# Fitting a nanobody to the DNA polymerase III epsilon subunit

How can a binder cover oily side chains while also satisfying the charges and backbone groups among them? That is the problem at this site on the epsilon subunit of DNA polymerase III from unclassified Parcubacteria, possibly a single domain of it. All structures and outcomes here reflect a prediction model's view of the interface, not laboratory measurements.

Target: MDFESLKKFNRETIEKMDPIGGLYFIFNDRQEIIFIGKSKNNKKELLKHLNNASNKSGCILKNNPTYFWTGFWLGSESLEDLIEIYNPICNK

Starting nanobody: QVQLQESGGGLVQAGGSLRLSCAASGYTFSLYIFGWYRQAPGKEREFVAAINTDGDTEYADSVKGRFTISRDNAKNTVYLQMNSLKPEDTAVYYCAAENYREGPITYWGQGTQVTVSS

This is the structural model for those sequences.
């Protein structure tokens, strides 16, 4: 896993994001994927998780969220396929 | 691994146009999502445009209606057509590639300078 692509999962970092849509992956301190989501505004959605304000935020916050990554989402990959590939603990 | 090489940058007058190219090698080009980012001196790298494997696109609000991203799978090349250029478009422009099945990794080119003079 390329550390240079991962960003720290904290308010300072997330508040600097552009408010664009796409996929986001959340990782624990061992760089294991704990949650995969998609949103029309990843900045807003990641802030919701920090604030425990989304349905999956509780699971995410319990699992030592340390890093995140964002990527383009444009419809060619289904979220369900990614969940099957990576089996993140909080996507159940 | 993907290797990306940008070209087509340069000096252009405000109101002008420029077309950037990003040549991709080392992989099956058709499986990748591509994007353009830019970075002005003293600023963070910011999103410009993206295009997926099906040709769907997304743009930053600051470039909508002026910039067009496209891809040519036969030539393994991604393009950014930049019209109605403004001095605030001055930046190093980076091509980026992603394939989520390989992991949450972004591959970057080395960048090409675009300078828009008033």
């Amino acid at each position: 896993m390329d550390f240079e692509s991962l960003k720290k999962f904290n308010r300072e970092t997330i508040e600097k994001m552009d408010p664009i849509g796409g996929l986001y992956f959340i990782f624990n301190d061992r760089q294991e994927i704990i949650f995969i989501g998609k949103s029309k505004n990843n900045k807003k959605e990641l802030l919701k998780h920090l604030n425990n304000a989304s349905n999956k935020s509780g699971c995410i916050l319990k699992n030592n969220p340390t890093y995140f990554w964002t990527g383009f989402w444009l419809g060619s990959e289904s979220l369900e396929d990614l969940i099957e590939i990576y089996n993140p603990i909080c996507n159940k | 691994q993907v290797q990306l090489q940008e070209s087509g940058g340069g000096l252009v007058q405000a109101g002008g146009s420029l077309r950037l190219s990003c040549a991709a090698s080392g992989y099956t080009f058709s499986l990748y999502i591509f994007g353009w980012y830019r970075q002005a001196p003293g600023k963070e790298r910011e999103f410009v445009a993206a295009i997926n494997t099906d040709g769907d696109t997304e743009y930053a609000d600051s470039v909508k209606g002026r910039f067009t991203i496209s891809r040519d799978n036969a030539k393994n090349t991604v393009y950014l057509q930049m019209n109605s250029l403004k001095p605030e478009d001055t930046a190093v422009y980076y091509c980026a590639a992603e394939n989520y099945r390989e992991g949450p990794i972004t591959y970057w080119g080395q960048g090409t300078q675009v300078t828009v003079s008033s």

Numbering is sequential along each chain, not an antibody scheme. Each step mutates the template, the best design so far, and is compared with it.

## Step 1: threonine 53 to isoleucine

The binder's Thr53, in CDR2, hydrogen-bonds to target Ser76. What happens without its hydroxyl?

Prediction: The mutant ranks about the same, so the template stays. Isoleucine makes no steady contact, suggesting that the bond contributes little.

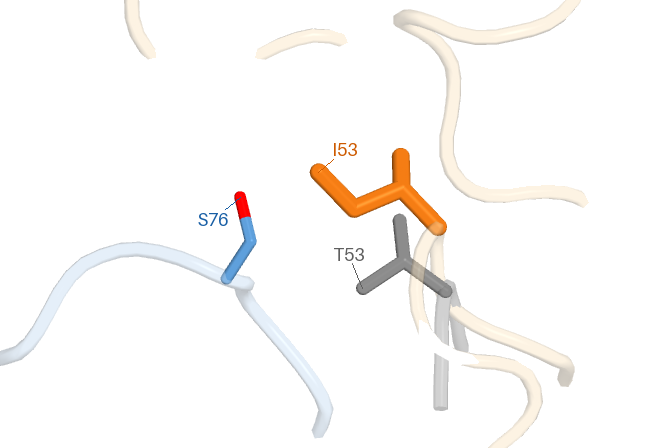
Threonine 53 to isoleucine near Ser76, with the old side chain gray, the new one orange and target residues blue. Each close-up shows one of several predicted models, with close polar atoms joined by dashes; the text goes by what most predictions agree on, which may be fewer bonds.

## Step 2: proline 104 to arginine

In CDR3, Pro104 rests against target Phe25, Phe27 and Trp69, and its backbone bonds to Trp69. How does a long, charged residue fare here?

Prediction: It is strongly disfavored by the calculation and dropped. The model cannot place the binder confidently. Proline's compact ring probably both fits this aromatic patch and shapes the loop.

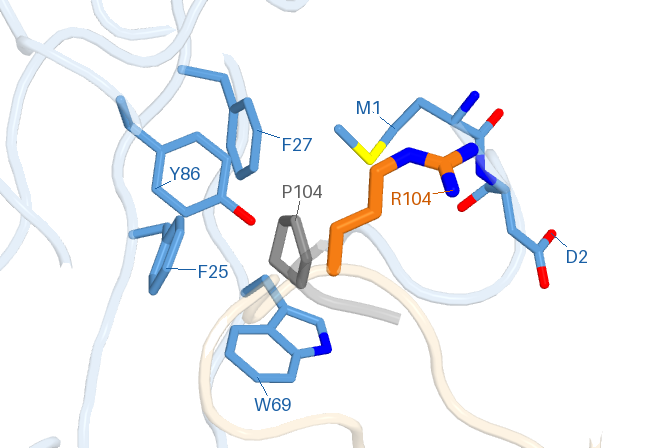
Proline 104 to arginine, laid onto the earlier pose, with target Phe25, Phe27 and Trp69.

## Step 3: arginine 101 to methionine

CDR3's Arg101 forms salt bridges with target Glu77 and Asp81 and lies against Ile85. How much does its charge matter?

Prediction: The score hardly moves, and arginine stays. Methionine retains only the Ile85 contact, so the salt bridges seem dispensable, perhaps because water competes for them.

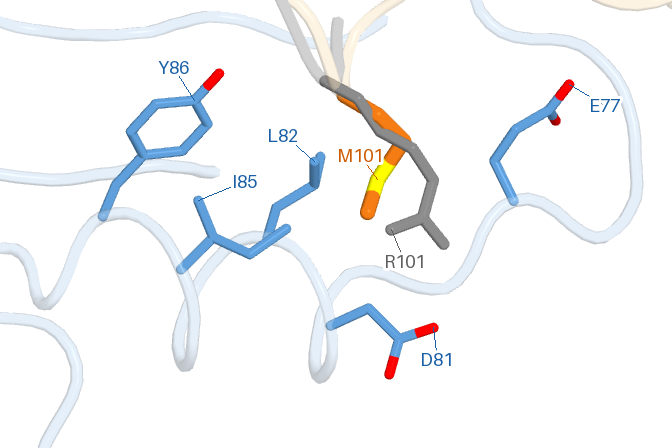
Arginine 101 to methionine beside target Glu77, Asp81 and Ile85.

## Step 4: asparagine 52 to aspartate, threonine 57 to valine, glycine 103 to arginine, isoleucine 105 to lysine

In CDR2, Asn52 touches target Leu74 and bonds to its backbone, while Thr57 grazes it. In CDR3, Gly103's backbone bonds to target Tyr86, and Ile105 brushes Met1 and Trp69. What do these mutations do together?

Prediction: The combination ranks better and becomes the template. Asp52 and Lys105 make only glancing contacts, and Val57 no steady one. Arg103 keeps the backbone bond to Tyr86, and the binder's Glu102 adds another. That may help, but no single mutation can be credited.

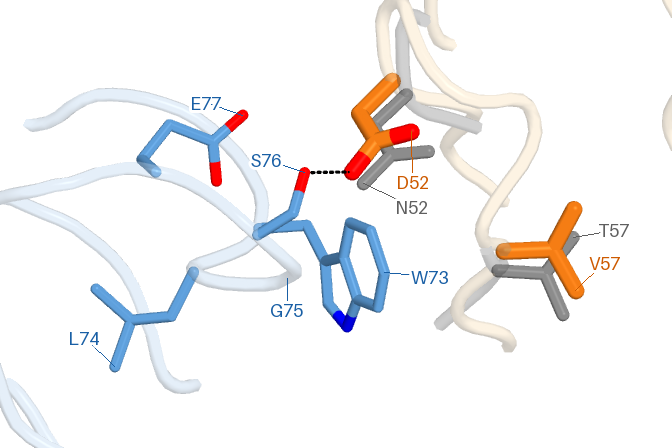
Asparagine 52 to aspartate and threonine 57 to valine near target Leu74, Gly75 and Ser76.

## Step 5: tyrosine 100 to tryptophan

CDR3's Tyr100 nestles among target Leu23, Trp69, Glu77 and Leu82. How does a larger ring compare?

Prediction: Tryptophan is inferior by the score, so tyrosine stays. The new ring also reaches target Phe72 and Leu74, but the binder's Glu102 loses its bond to Tyr86. The extra bulk may shift the loop.

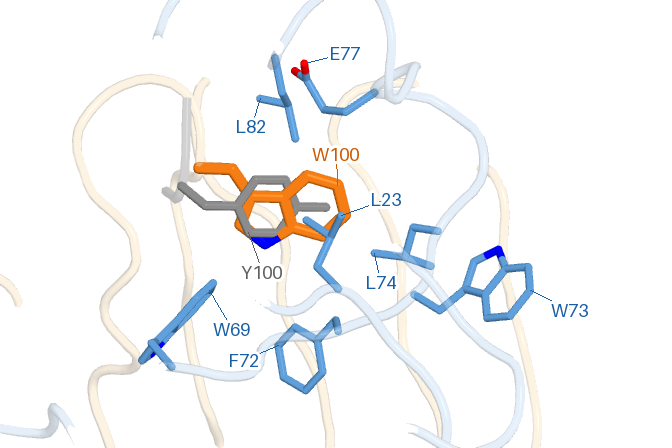
Tyrosine 100 to tryptophan among target Leu23, Trp69, Phe72 and Leu82.

## Step 6: lysine 105 to arginine

The binder's Lys105 skims target Ser5 and Trp69. Does the kind of positive group matter?

Prediction: The two rank about level, and lysine remains. Arginine forms a salt bridge with target Asp2, but a pairing at the probably flexible chain end may be worth little.

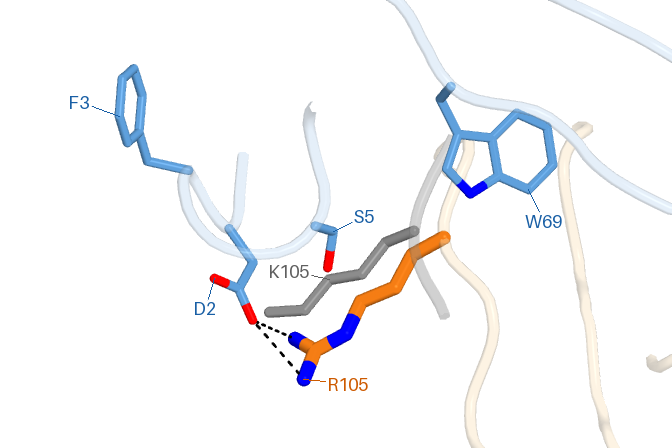
Lysine 105 to arginine near target Asp2, Ser5 and Trp69.

## Step 7: threonine 106 to valine

CDR3's Thr106 hydrogen-bonds to target Trp69. What follows when a methyl replaces its hydroxyl?

Prediction: The mutation is expected to hurt badly and is discarded. No reliable pose emerges. Because the two side chains are similar in shape, the lost hydrogen bond is the likely cause.

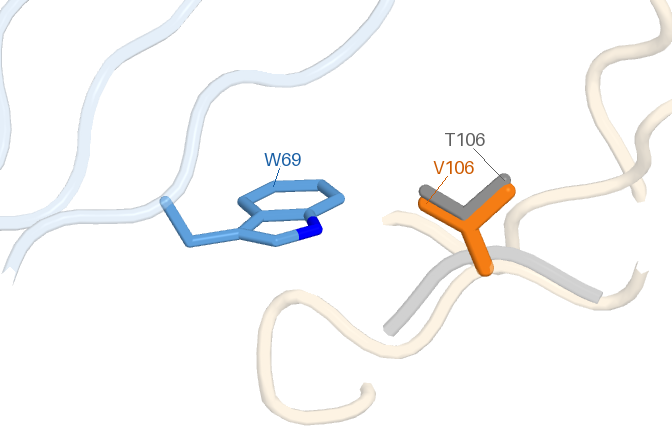
Threonine 106 to valine, laid onto the earlier pose, beside target Trp69.

## Step 8: glutamate 98 to asparagine

CDR3's Glu98 lies along target Trp69, Gly71 and Phe72, bonding to Phe72's backbone. What does a shorter, neutral side chain do?

Prediction: It ranks worse, leaving the template unchanged. Asparagine touches only Phe72 and lacks the backbone bond, and the binder's Thr106 loses its bond to Trp69. Glutamate's reach and carboxylate probably position this part of the loop.

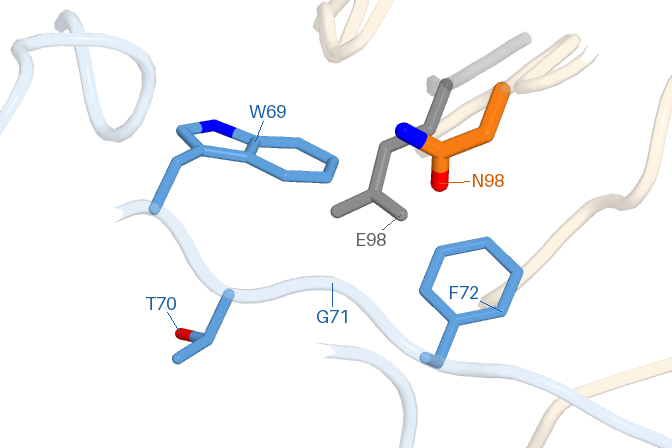
Glutamate 98 to asparagine along target Trp69, Gly71 and Phe72.

## Step 9: glutamate 102 to valine

CDR3's Glu102 bonds to target Tyr86 through its backbone. What does a small, branched residue change?

Prediction: The calculation has no clear preference, so glutamate stays. Valine makes the same bond, which needs no particular side chain.

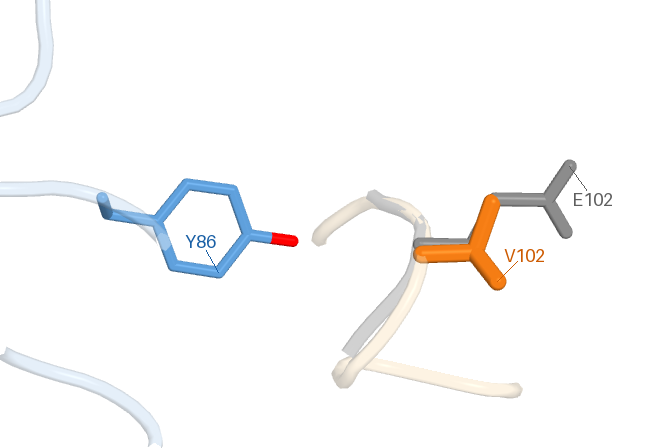
Glutamate 102 to valine beside target Tyr86.

## Step 10: aspartate 56 to asparagine

Asp56, in CDR2, has no steady target contact. What happens when its carboxylate becomes an amide?

Prediction: Asparagine is favored by the calculation and enters the template. It rests on target Leu74 and bonds to its backbone, plausibly because an amide can donate a hydrogen bond where a carboxylate cannot. The binder's Asp54 now meets target Ser76, and framework Arg45 and Tyr94 reach target Phe3.

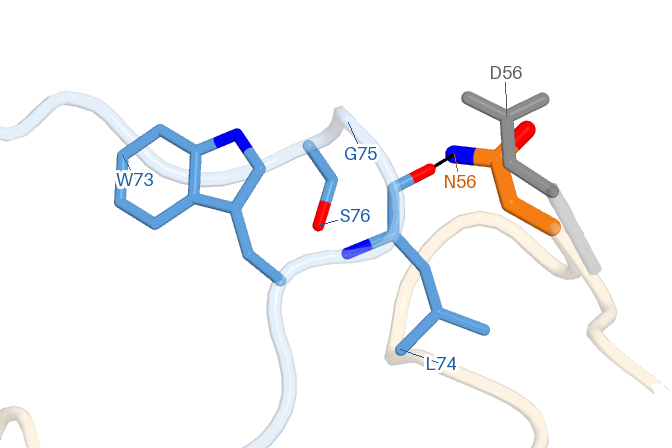
Aspartate 56 to asparagine near target Leu74 and Ser76.

## Step 11: lysine 105 to arginine

In this template, Lys105 still grazes target Ser5 and Trp69. How does arginine compare now?

Prediction: It is expected neither to help nor to hurt, and is not kept. It makes the same faint contacts, with no bridge to target Asp2.

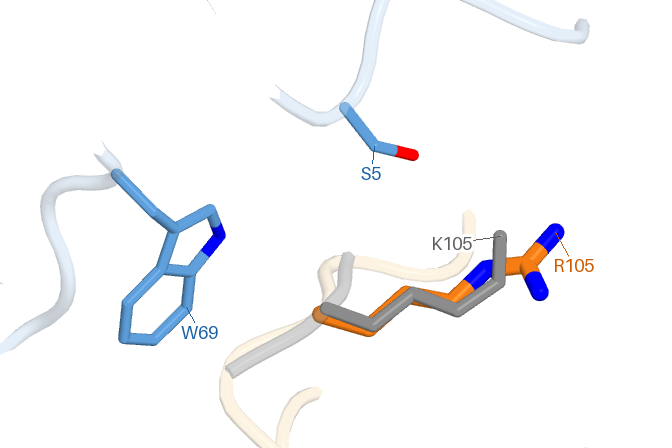
Lysine 105 to arginine near target Ser5 and Trp69.

## Step 12: glutamate 58 to lysine

CDR2's Glu58 leans on target Leu74. What does reversing its charge do?

Prediction: The ranking is essentially unchanged, and glutamate remains. Lysine also leans on Leu74, suggesting that the contact relies on the carbon stem both residues offer.

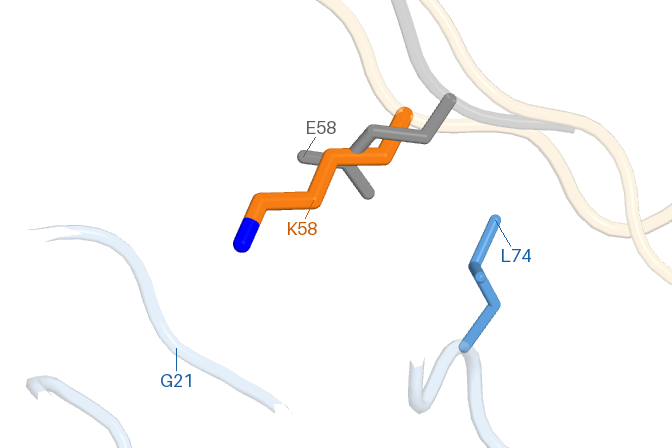
Glutamate 58 to lysine beside target Leu74.

## Step 13: isoleucine 33 to glutamate, aspartate 54 to leucine, arginine 101 to tryptophan, arginine 103 to lysine

CDR1's Ile33 sits against target Phe72, and CDR2's Asp54 against Ser76. Arg101 pairs with target Glu77 and Asp81, and Arg103's backbone bonds to Tyr86. How does this set fare?

Prediction: It is inferior by the score and set aside. Glu33 scarcely reaches Phe72 and Leu54 loses steady contact, while Trp101 trades salt bridges for packing and Lys103 keeps the backbone bond. The binder's Tyr100 loses its bond to Phe72's backbone. A weaker hold on Phe72 may be responsible, but the mutations' effects cannot be separated.

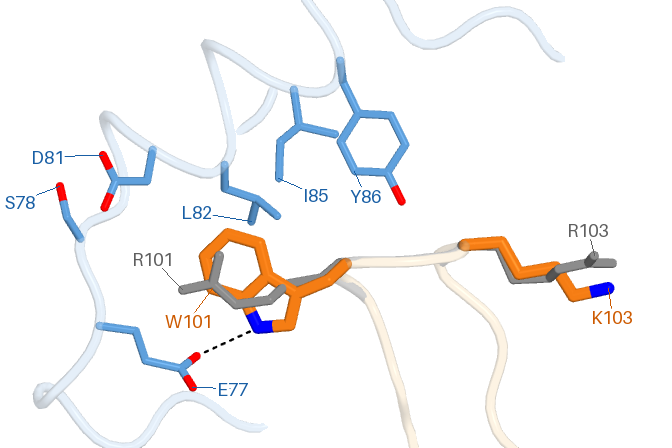
Arginine 101 to tryptophan and arginine 103 to lysine near target Glu77, Asp81, Ile85 and Tyr86.

## Step 14: isoleucine 51 to leucine

CDR2's Ile51 only brushes target Leu74. Does moving its branch point matter?

Prediction: The score is much the same, so isoleucine stays. Leucine is equally marginal to the interface, although the binder's Asp52 gains contact with target Ser76.

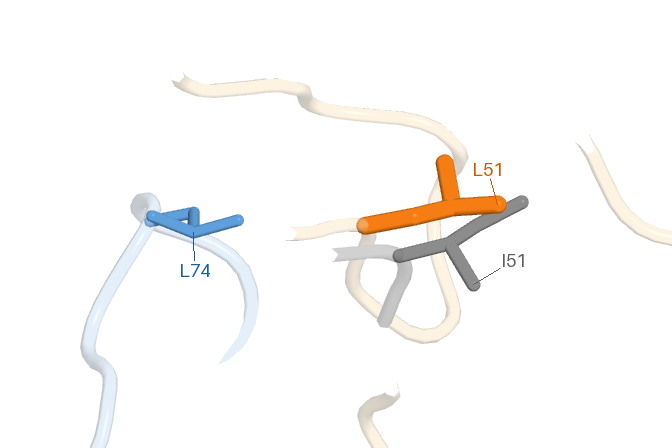
Isoleucine 51 to leucine near target Leu74.

## Step 15: aspartate 54 to glycine

The binder's Asp54 touches target Ser76. What happens with no side chain at all?

Prediction: The mutation is expected to help and joins the template. Gly54's backbone hydrogen-bonds to Ser76, and the binder's Asn56 now bonds to it too. Glycine's small size and flexibility probably let CDR2 settle closer.

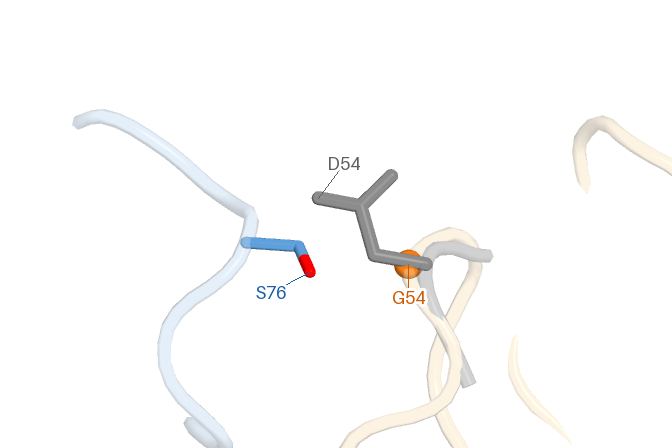
Aspartate 54 to glycine beside target Ser76.

## Step 16: glutamate 102 to valine

The binder's Glu102 still bonds to target Tyr86 through its backbone. How does valine fare in this template?

Prediction: It ranks about level and is not adopted. The backbone bond again survives.

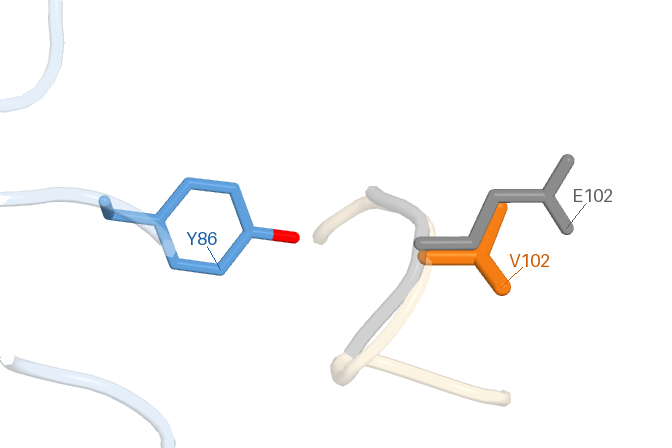
Glutamate 102 to valine next to target Tyr86.

## Step 17: lysine 105 to arginine

The binder's Lys105 remains in light contact with target Ser5 and Trp69. What does arginine do alongside the altered CDR2?

Prediction: The calculation favors neither, and lysine stays. Arginine's contacts are just as light. Target Glu77 loses its salt bridge to the binder's Arg101 and gains a hydrogen bond from Tyr100, with no evident net effect.

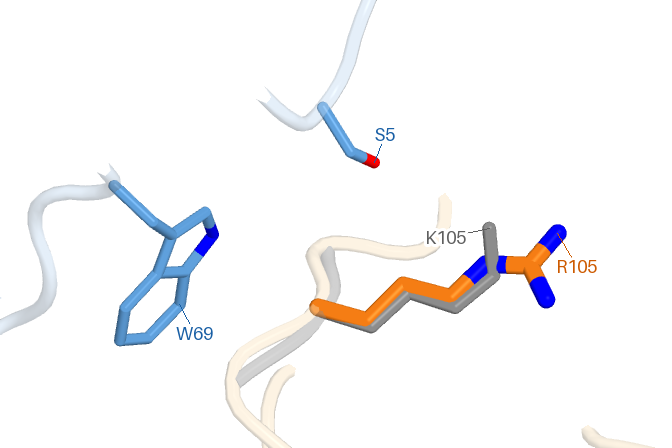
Lysine 105 to arginine beside target Ser5 and Trp69.

## The resulting design

The best design is the template from step 15, carrying Asp52, Gly54, Asn56, Val57, Arg103 and Lys105. It ranks far better than the start, and its interface is predicted with confidence.

Final nanobody: QVQLQESGGGLVQAGGSLRLSCAASGYTFSLYIFGWYRQAPGKEREFVAAIDTGGNVEYADSVKGRFTISRDNAKNTVYLQMNSLKPEDTAVYYCAAENYRERPKTYWGQGTQVTVSS

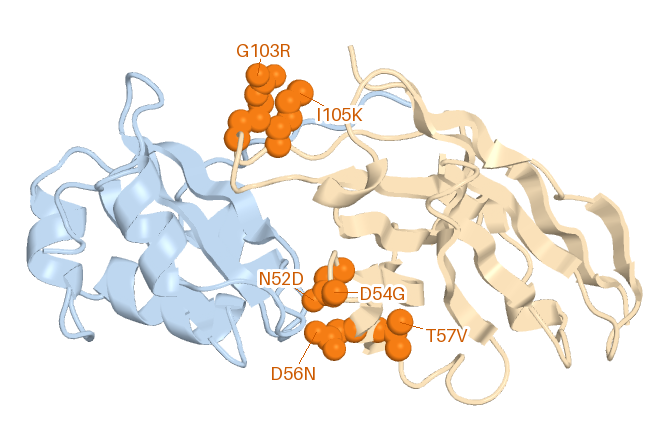
The whole final complex, with the target pale blue, the binder pale orange and side chains that differ from the start as orange spheres.

## What this target wants

The predictions favor a closely fitted CDR3: proline at 104 against the target's aromatic patch, a hydroxyl at 106 for Trp69, glutamate at 98 reaching Phe72's backbone, and tyrosine at 100 between Leu23 and Leu82. The binder's Ile33, Tyr37, Phe47 and Ala50 give target Phe72 a hydrophobic cover, though none is tested alone.

In CDR2, they favor an amide at 56 and glycine at 54, which hydrogen-bond to the target's Leu74–Ser76 loop. Binder positions 51, 53, 58, 101, 102 and 105 tolerate the single mutations tried, and neither adding nor removing salt bridges at 101 or 105 matters much.

The calculations argue against a long, charged residue at 104, a larger ring at 100, a short amide at 98, and losing the hydroxyl at 106.